# Side-chain swaps in a minibinder for a clostridial LysM protein

The target is a LysM peptidoglycan-binding domain-containing protein from Clostridia, possibly only part of the full chain.

Target sequence: MKRQLPPCPGGVYWEVAYGDTLYEIARATNVPLKVLIAANPNVNPQNLQVGQQICIPDCPSGVFWEVAPGDTLYKISQATKKPLDRILAANPGIEPENLQVGQFICIPE

Starting binder: GSRMYTYEDYDDIMFRILDELQEKYGLSPEQAREVMADYDFEVASVDDDMSEAELHALIEAIVRRVLAR

Backbone model:
């Protein structure tokens, strides 16, 4: 039984109800499905449990960057023209030296 | 390389396709949930460069697989 919440820095939780899917949660929250799945790496989409807590990332701009091989926050800052400190603030808990390919970075307004 | 994602750029086509296929095949609510769960499991393999026709074929294959159960 999961009594502790999974990490969800800067975001909110969705409590799974009977019949929920990540597909429908993404649709209801306007979070891209790929982003939602990446934010919940330990969730099995084929076996959601009633009461399970799903992390819903909060990104006010609605714009994400998908990390590719060789990306750094410095390069992302240059490409997006957003200051690095703004990117860090928009992504609480990010590990700048350990970005994972396929990780989604919220790009601030 | 790397590229930006927005909600509308990547999910709207997917939602429309499944809405259409639910109606075409008359999926029950349970069958529709099975299709969604299977798609959610497979979504990491969906190439962002897939054409709408390719995505339609992928989702329809999932629908047909669920109907065959």
């Amino acid at each position: 039984m999961k009594r502790q919440l999974p990490p969800c820095p800067g975001g909110v939780y969705w409590e799974v109800a009977y019949g929920d899917t990540l597909y429908e949660i993404a649709r209801a929250t306007n979070v891209p499905l790929k982003v939602l799945i990446a934010a919940n790496p330990n969730v099995n989409p084929q076996n959601l449990q009633v009461g399970q807590q799903i992390c819903i990332p909060d990104c006010p701009s609605g714009v994400f960057w998908e990390v590719a091989p060789g990306d750094t926050l410095y390069k992302i800052s240059q490409a997006t023209k957003k200051p690095l400190d703004r990117i860090l603030a928009a992504n609480p808990g990010i590990e700048p030296e350990n970005l994972q390919v396929g990780q989604f970075i919220c790009i601030p307004e | 390389g790397s590229r930006m994602y927005t909600y509308e750029d990547y999910d709207d086509i997917m939602f429309r396709i499944l809405d259409e296929l639910q109606e075409k095949y008359g999926l029950s609510p349970e069958q529709a949930r099975e299709v969604m769960a299977d798609y959610d499991f497979e979504v990491a393999s969906v190439d962002d460069d897939m054409s709408e026709a390719e995505l339609h074929a992928l989702i329809e294959a999932i629908v047909r697989r669920v109907l065959a159960r």

All structures and binding outcomes here are computed predictions, with no measured affinities behind them.

## Trial 1: M36E/A37R/A44M

All three swaps fell in the binder's second helix. M36 lay against the target's T21, Y23 and E24, A37 grazed its T21, P45 and Q46, and A44 had no consistent partner.

The calculation favored the combination, which became the current lead. E36 kept methionine's contacts and added a hydrogen bond to the target's T21, despite the like charge of nearby E24. R37 reached the target's Q46, M44 settled against its K34 and I37, and the binder's R3 gained a salt bridge to its D71. The longer side chains at 37 and 44 probably filled unused space, but no one swap could be credited.

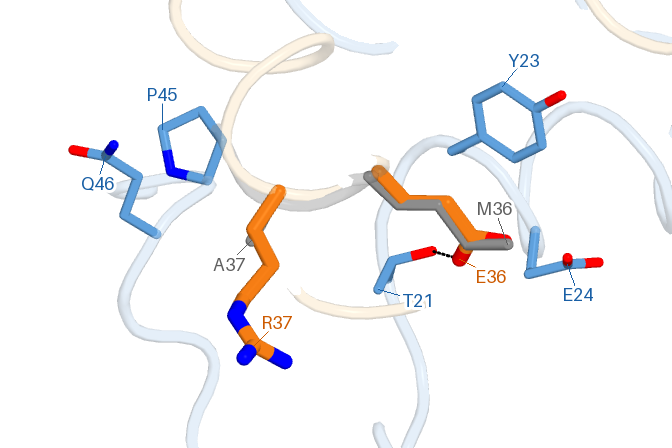
M36E and A37R near the target's T21, Y23, E24, P45 and Q46, with old side chains gray, new ones orange and target residues blue. The close-ups each come from a single predicted structure, whose polar contacts are dashed; the text follows the consensus of the predictions, so the two can differ.

## Trial 2: R3N/T6Q/E36N

In the binder's N-terminal loop, R3 touched the target's W65 and A68, paired backbones with E66 and formed the salt bridge to D71. T6 rested on the target's V63, and E36 hydrogen-bonded to its T21.

These swaps were expected to reduce affinity sharply. Q6 kept its contact, but N3 lost the target's A68 and D71 while adding a bond to the E66 backbone. N36 lost both the T21 hydrogen bond and the contact with E24. Shortening two charged side chains to neutral ones may have cost useful reach.

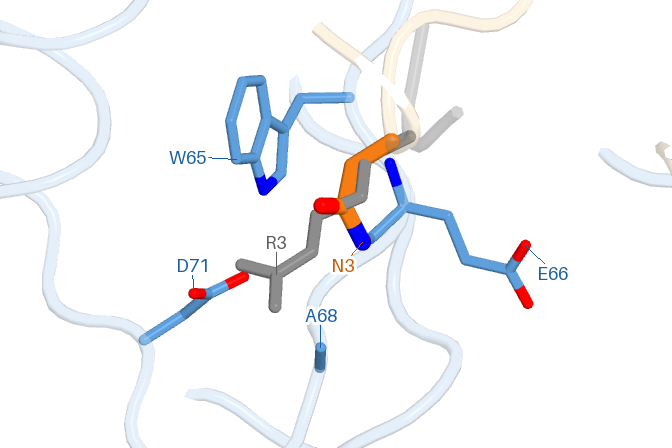
R3N with the target's W65, E66, A68 and D71.

## Trial 3: E8Y

E8, in the binder's first helix, made no lasting contact with the target.

Predicted affinity was essentially unchanged, and the swap was not kept. Y8 found no partner either, so the ring presumably had nothing within reach to cover.

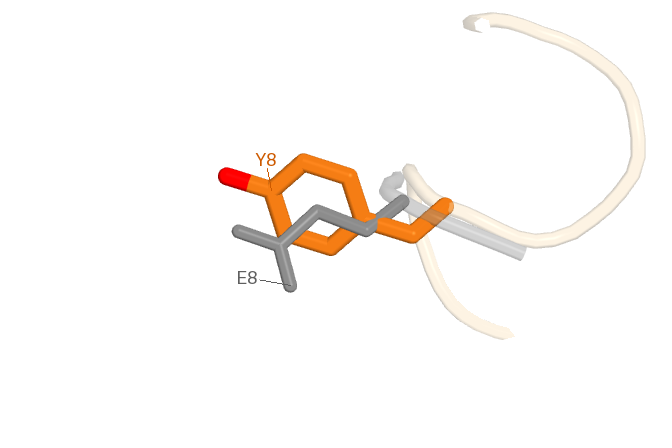
E8Y, with no target residue close enough to draw.

## Trial 4: R33W/E36L/Y39F

Along the second helix, R33 lay against the target's G19 and T21, E36 bonded to its T21, and Y39 contacted its Y23 and L33.

The calculation strongly disfavored this more hydrophobic set. W33 only skimmed the target's loop. L36 kept the same neighbors but could not hydrogen-bond through its side chain, while F39 preserved tyrosine's contacts. The patch around the target's T21 may prefer flexible polar partners, though the blame could not be divided.

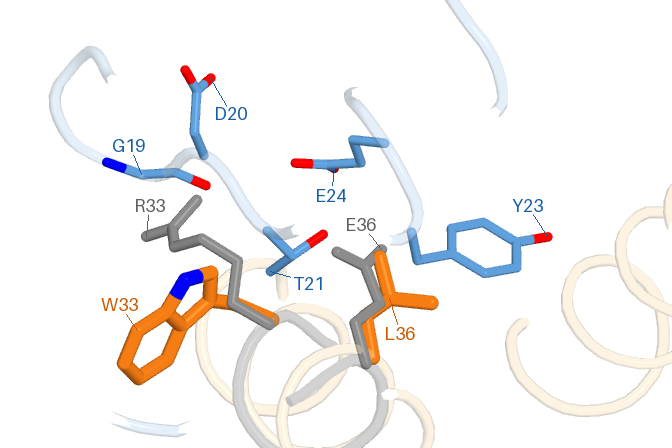
E36L and R33W with the target's G19, D20, T21, Y23 and E24.

## Trial 5: F15L/V43T/M44Y

F15, in the first helix, lay against the target's Y23 and R27. In the second helix, V43 touched the target's L33 and K34, and M44 its K34 and I37.

A large reduction in affinity was expected, and the binder could not be placed reliably, leaving no new contacts to read. Removing a ring, adding a hydroxyl at a nonpolar contact and replacing flexible methionine with bulky tyrosine were all plausible causes.

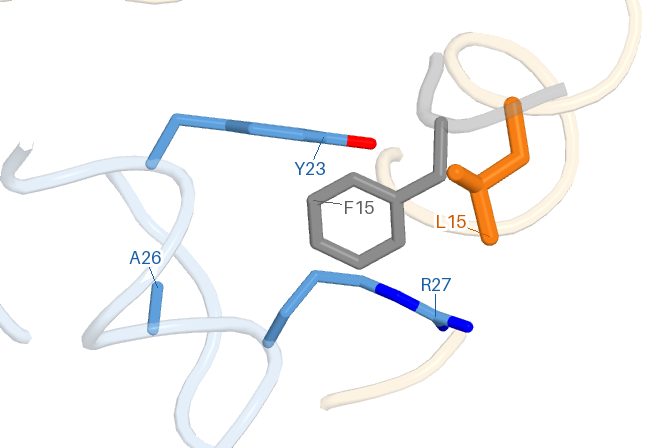
F15L with the target's Y23, A26 and R27.

## Trial 6: R33T/F41E/V46K

R33 covered the target's G19 and T21, and F41 leaned on its Q46. V46, in the loop after the second helix, hydrogen-bonded through its backbone to the target's K34.

The trio was disfavored by the calculation. All three new residues made only faint contact. Although the binder's R37 and M44 gained contacts near the target's Q46, M44 lost its hold on the target's K34, as did the salt bridge from the binder's D48. Placing a lysine beside that target lysine may have disturbed the arrangement.

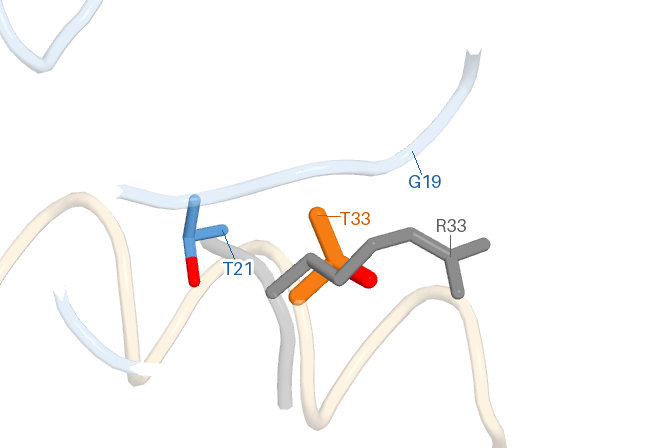
R33T with the target's G19 and T21.

## Trial 7: M4F/E36N/R37E

M4, in the N-terminal loop, nestled among the target's V63, W65, T80 and I107. E36 bonded to the target's T21, and R37 lay along its Q46.

Affinity was expected to fall steeply. F4 no longer reached the target's I107, N36 traded the T21 hydrogen bond for one to E24, and E37 stayed against Q46. A rigid ring may fit the site around M4 less well than methionine, but N36 had also appeared in trial 2 and was just as suspect.

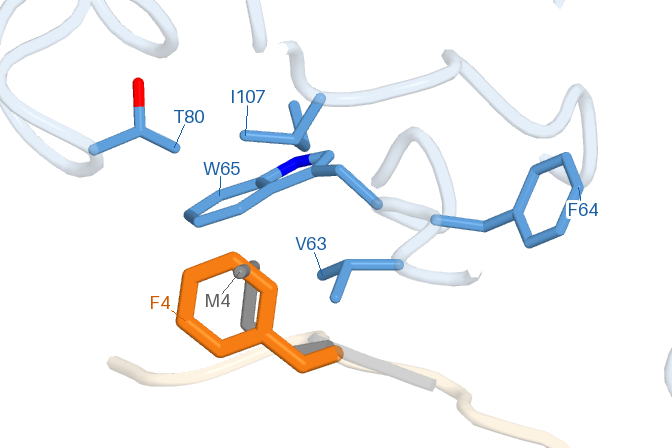
M4F with the target's V63, F64, W65, T80 and I107.

## Trial 8: M4I

This time M4 changed alone, from its seat among the target's V63, W65, T80 and I107.

The calculation disfavored isoleucine, which kept only the contact with the target's W65. Both residues are hydrophobic and similar in volume, so shape was the likely issue. Isoleucine branches close to the backbone, whereas methionine can extend and bend into a recess.

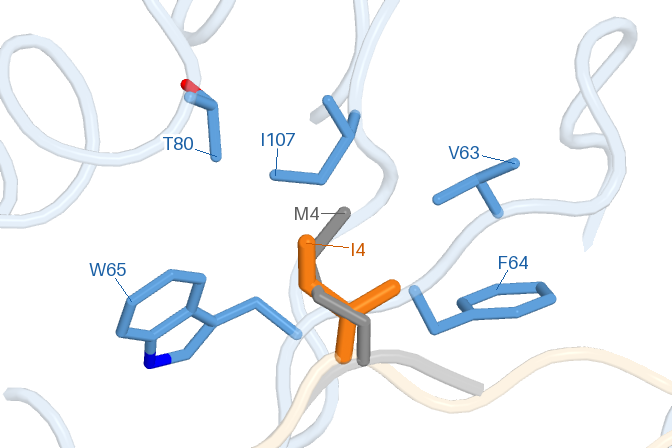
M4I with the target's V63, F64, W65, T80 and I107.

## Trial 9: F15L

One swap from trial 5 was now made by itself, replacing the ring that lay against the target's Y23 and R27.

It was strongly disfavored, and again no dependable binding arrangement emerged. F15L alone could therefore account for trial 5, leaving V43T and M44Y unjudged. Phenylalanine probably offers a flat face of the right size for the target's tyrosine and arginine, which leucine cannot reproduce.

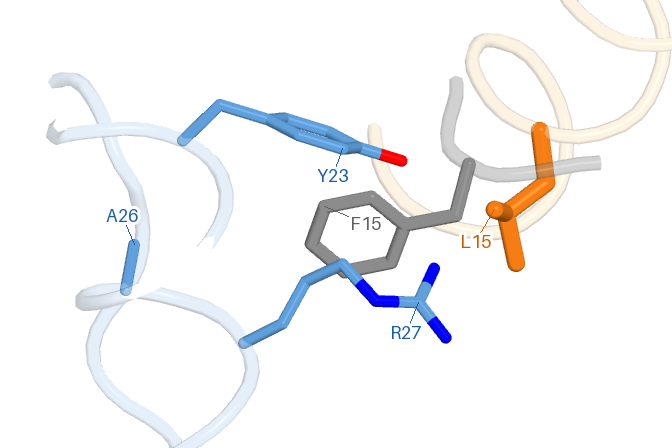
F15L with the target's Y23, A26 and R27.

## Trial 10: D19E

D19, a turn along the helix from F15, formed a salt bridge with the target's R27.

The swap was expected to reduce affinity. E19 still made the salt bridge, so the contacts did not explain the loss. One possibility is that the longer side chain gave up more freedom to make the same interaction.

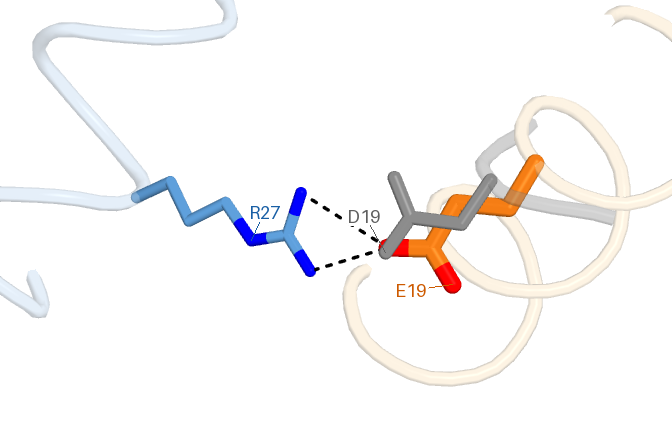
D19E with the target's R27.

## Trial 11: R33D/E36K/F41Y

R33 rested on the target's G19 and T21, E36 bonded to its T21 while sitting near its acidic E24, and F41 touched its Q46.

The calculation came out against this set. K36 turned the like-charge pairing into a salt bridge with the target's E24 but lost the T21 hydrogen bond. D33 hardly reached the target, Y41 kept its contact, and the binder's R3 lost its bridge to the target's D71. The new charge pair apparently did not repay those losses.

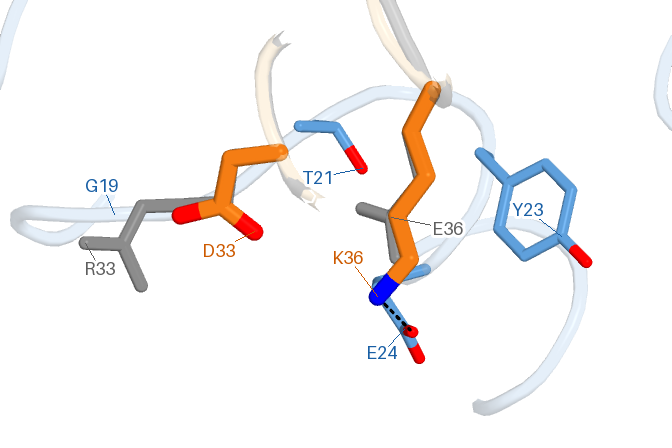
E36K and R33D with the target's G19, T21, Y23 and E24.

## Trial 12: M44H

M44, introduced in trial 1, lay across the target's K34 and I37.

Histidine was expected to reduce affinity. It lost the target's K34 and merely brushed I37, and the binder's R3, M4 and D40 also shed contacts. A flexible nonpolar chain probably suits isoleucine and the hydrocarbon stem of lysine better than a polar ring does.

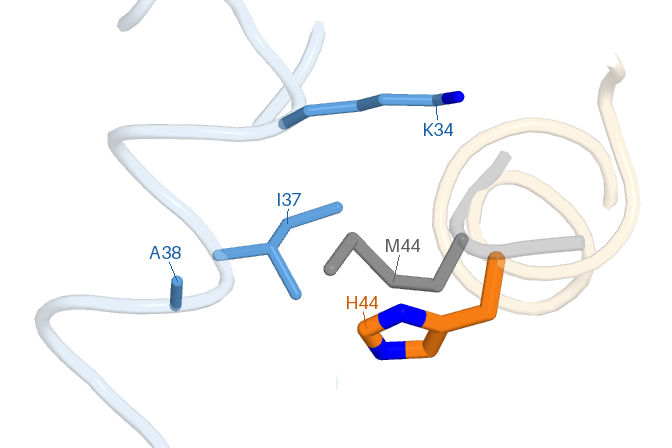
M44H with the target's K34, I37 and A38.

## Trial 13: D11V

D11, in the first helix, sat against the target's P32 and hydrogen-bonded to the backbone of its L33.

Valine was heavily disfavored by the calculation. It made no persistent contact, and the binder's R3 switched its salt bridge from the target's D71 to E66. Backbone NH groups at the start of a helix, where the target's L33 sits, lack partners within that helix. Aspartate likely capped this one, which valine cannot do.

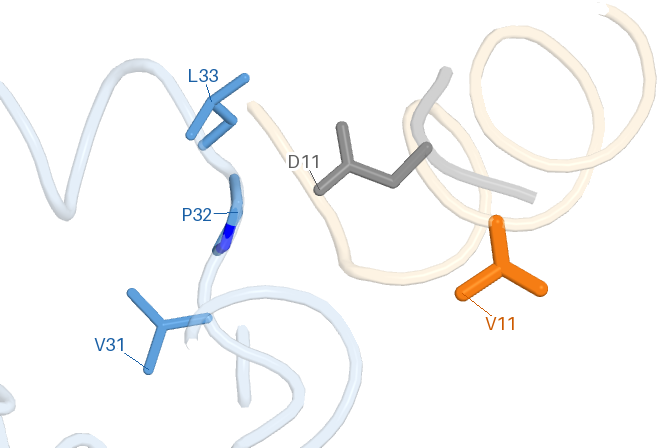
D11V with the target's V31, P32 and L33.

## Trial 14: Y5W/D11N/D38G

Y5, in the N-terminal loop, paired backbones with the target's F64, hydrogen-bonded to its E66 and lay against E66 and F104. D11 bonded to the target's L33 backbone, and D38, in the second helix, to its Q46.

The expected loss of affinity was large. W5 kept its hydrogen bonds but lay less closely against the target's E66, while N11 and G38 lost theirs. That even asparagine lost the bond suggested that position 11 needs the charge. Glycine may also have destabilized the second helix.

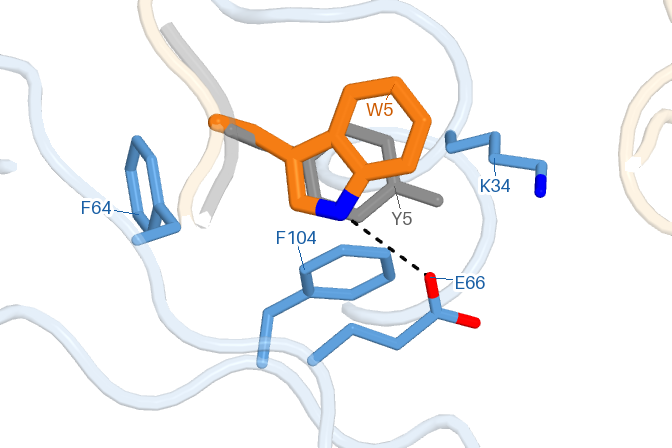
Y5W with the target's K34, F64, E66 and F104.

## Trial 15: E36D

E36 hydrogen-bonded to the target's T21 and lay against its T21, Y23 and E24.

This small change was strongly disfavored. D36 kept the hydrogen bond and the nearby like charge, but no longer rested against the target's E24. Glutamate's extra methylene may supply that contact and let the carboxylate sit more comfortably. Of the residues tried here, only glutamate combined the bond with the full set of contacts.

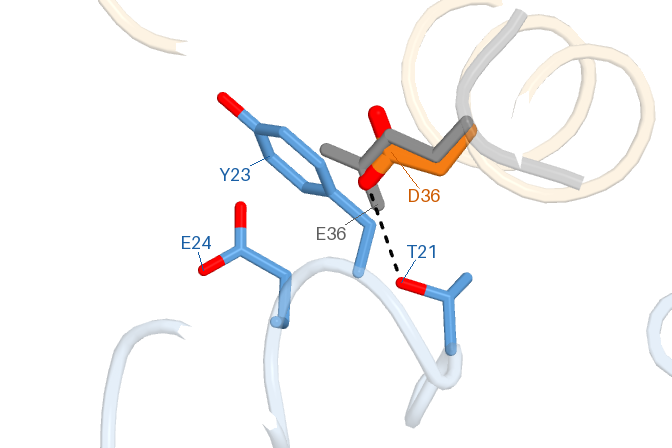
E36D with the target's T21, Y23 and E24.

## Trial 16: Y5S/F15W/F41H

The three aromatic residues served separate patches: Y5 at the target's F64, E66 and F104, F15 at its Y23 and R27, and F41 at its Q46.

Replacing them was expected to reduce affinity greatly, and the binder's position became uncertain. Serine may have been too small to reach tyrosine's partners, or tryptophan too large for position 15, but the swaps could not be separated.

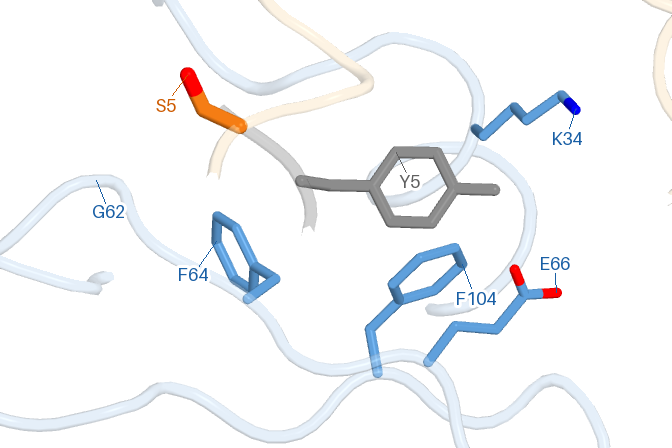
Y5S, laid onto the earlier design's pose, with the target's K34, G62, F64, E66 and F104.

## Trial 17: M4A/R33D/D38G

M4 filled the space among the target's V63, W65, T80 and I107, R33 covered its G19 and T21, and D38 bonded to its Q46.

The calculation disfavored these swaps by a wide margin and gave no trustworthy placement. Each shortened a contacting side chain. D33 and G38 had each appeared in designs that could still be placed, so M4A or the accumulated losses may have tipped the balance.

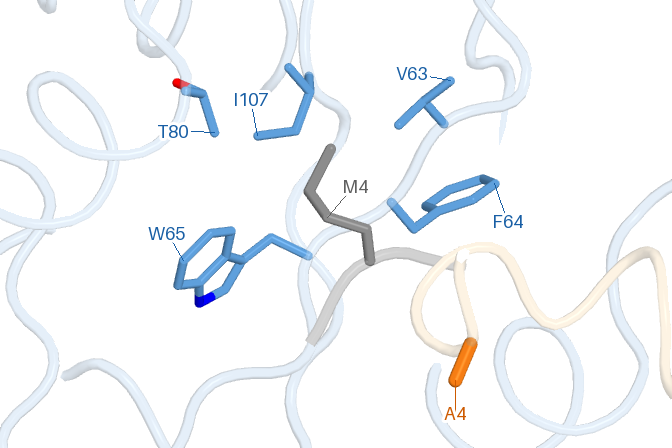
M4A, laid onto the earlier design's pose, with the target's V63, F64, W65, T80 and I107.

## Trial 18: F41A

F41, in the second helix, touched only the target's Q46.

Alanine was expected to enhance affinity, and this design became the current lead. A41 still touched the target's Q46 and gained nothing new, so the contacts offered no clear explanation. The ring may have been needless bulk beside a polar loop, and alanine suits helices well.

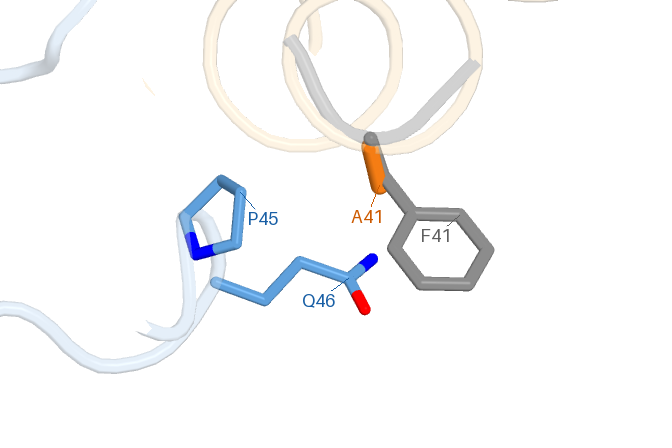
F41A with the target's P45 and Q46.

## The best design

The best design carried M36E/A37R/A44M from trial 1 and F41A from trial 18. The calculation strongly favored it over the starting binder and modelled its interface with confidence.

Final binder: GSRMYTYEDYDDIMFRILDELQEKYGLSPEQAREVERDYDAEVMSVDDDMSEAELHALIEAIVRRVLAR

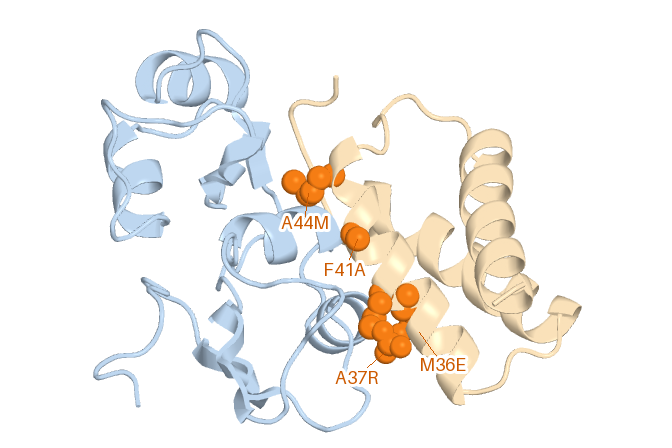
The final complex, with the target pale blue, the binder pale orange and side chains that differ from the start as orange spheres.

## What the target wants from a binder

Around the target's Y23, R27 and L33, the predictions favor phenylalanine at binder position 15 and aspartates at 11 and 19. The binder's M14, L18, Y39, D40 and V43 also contacted this surface, with D40 bonding to the target's L22 and Y23 backbone, but none was tested alone.

Beside the target's T21, the predictions favor glutamate at 36, for its length and its hydrogen bond. They favor flexible methionines at 4, by the target's V63 and W65, and at 44, across its K34 and I37. Small alanine was preferred to phenylalanine at 41, and the one swap at 8 made little difference. The binder's R3, Y5, R33, R37 and D38 look worth keeping, though that evidence came only from grouped swaps.

The predictions argue against removing the charge at 11, placing a polar ring at 44, or putting a lysine beside the target's K34, the last again on grouped evidence. They also warn against trusting conservative swaps: M4I, F15L, D19E and E36D each preserved the general chemistry, and each was expected to reduce affinity.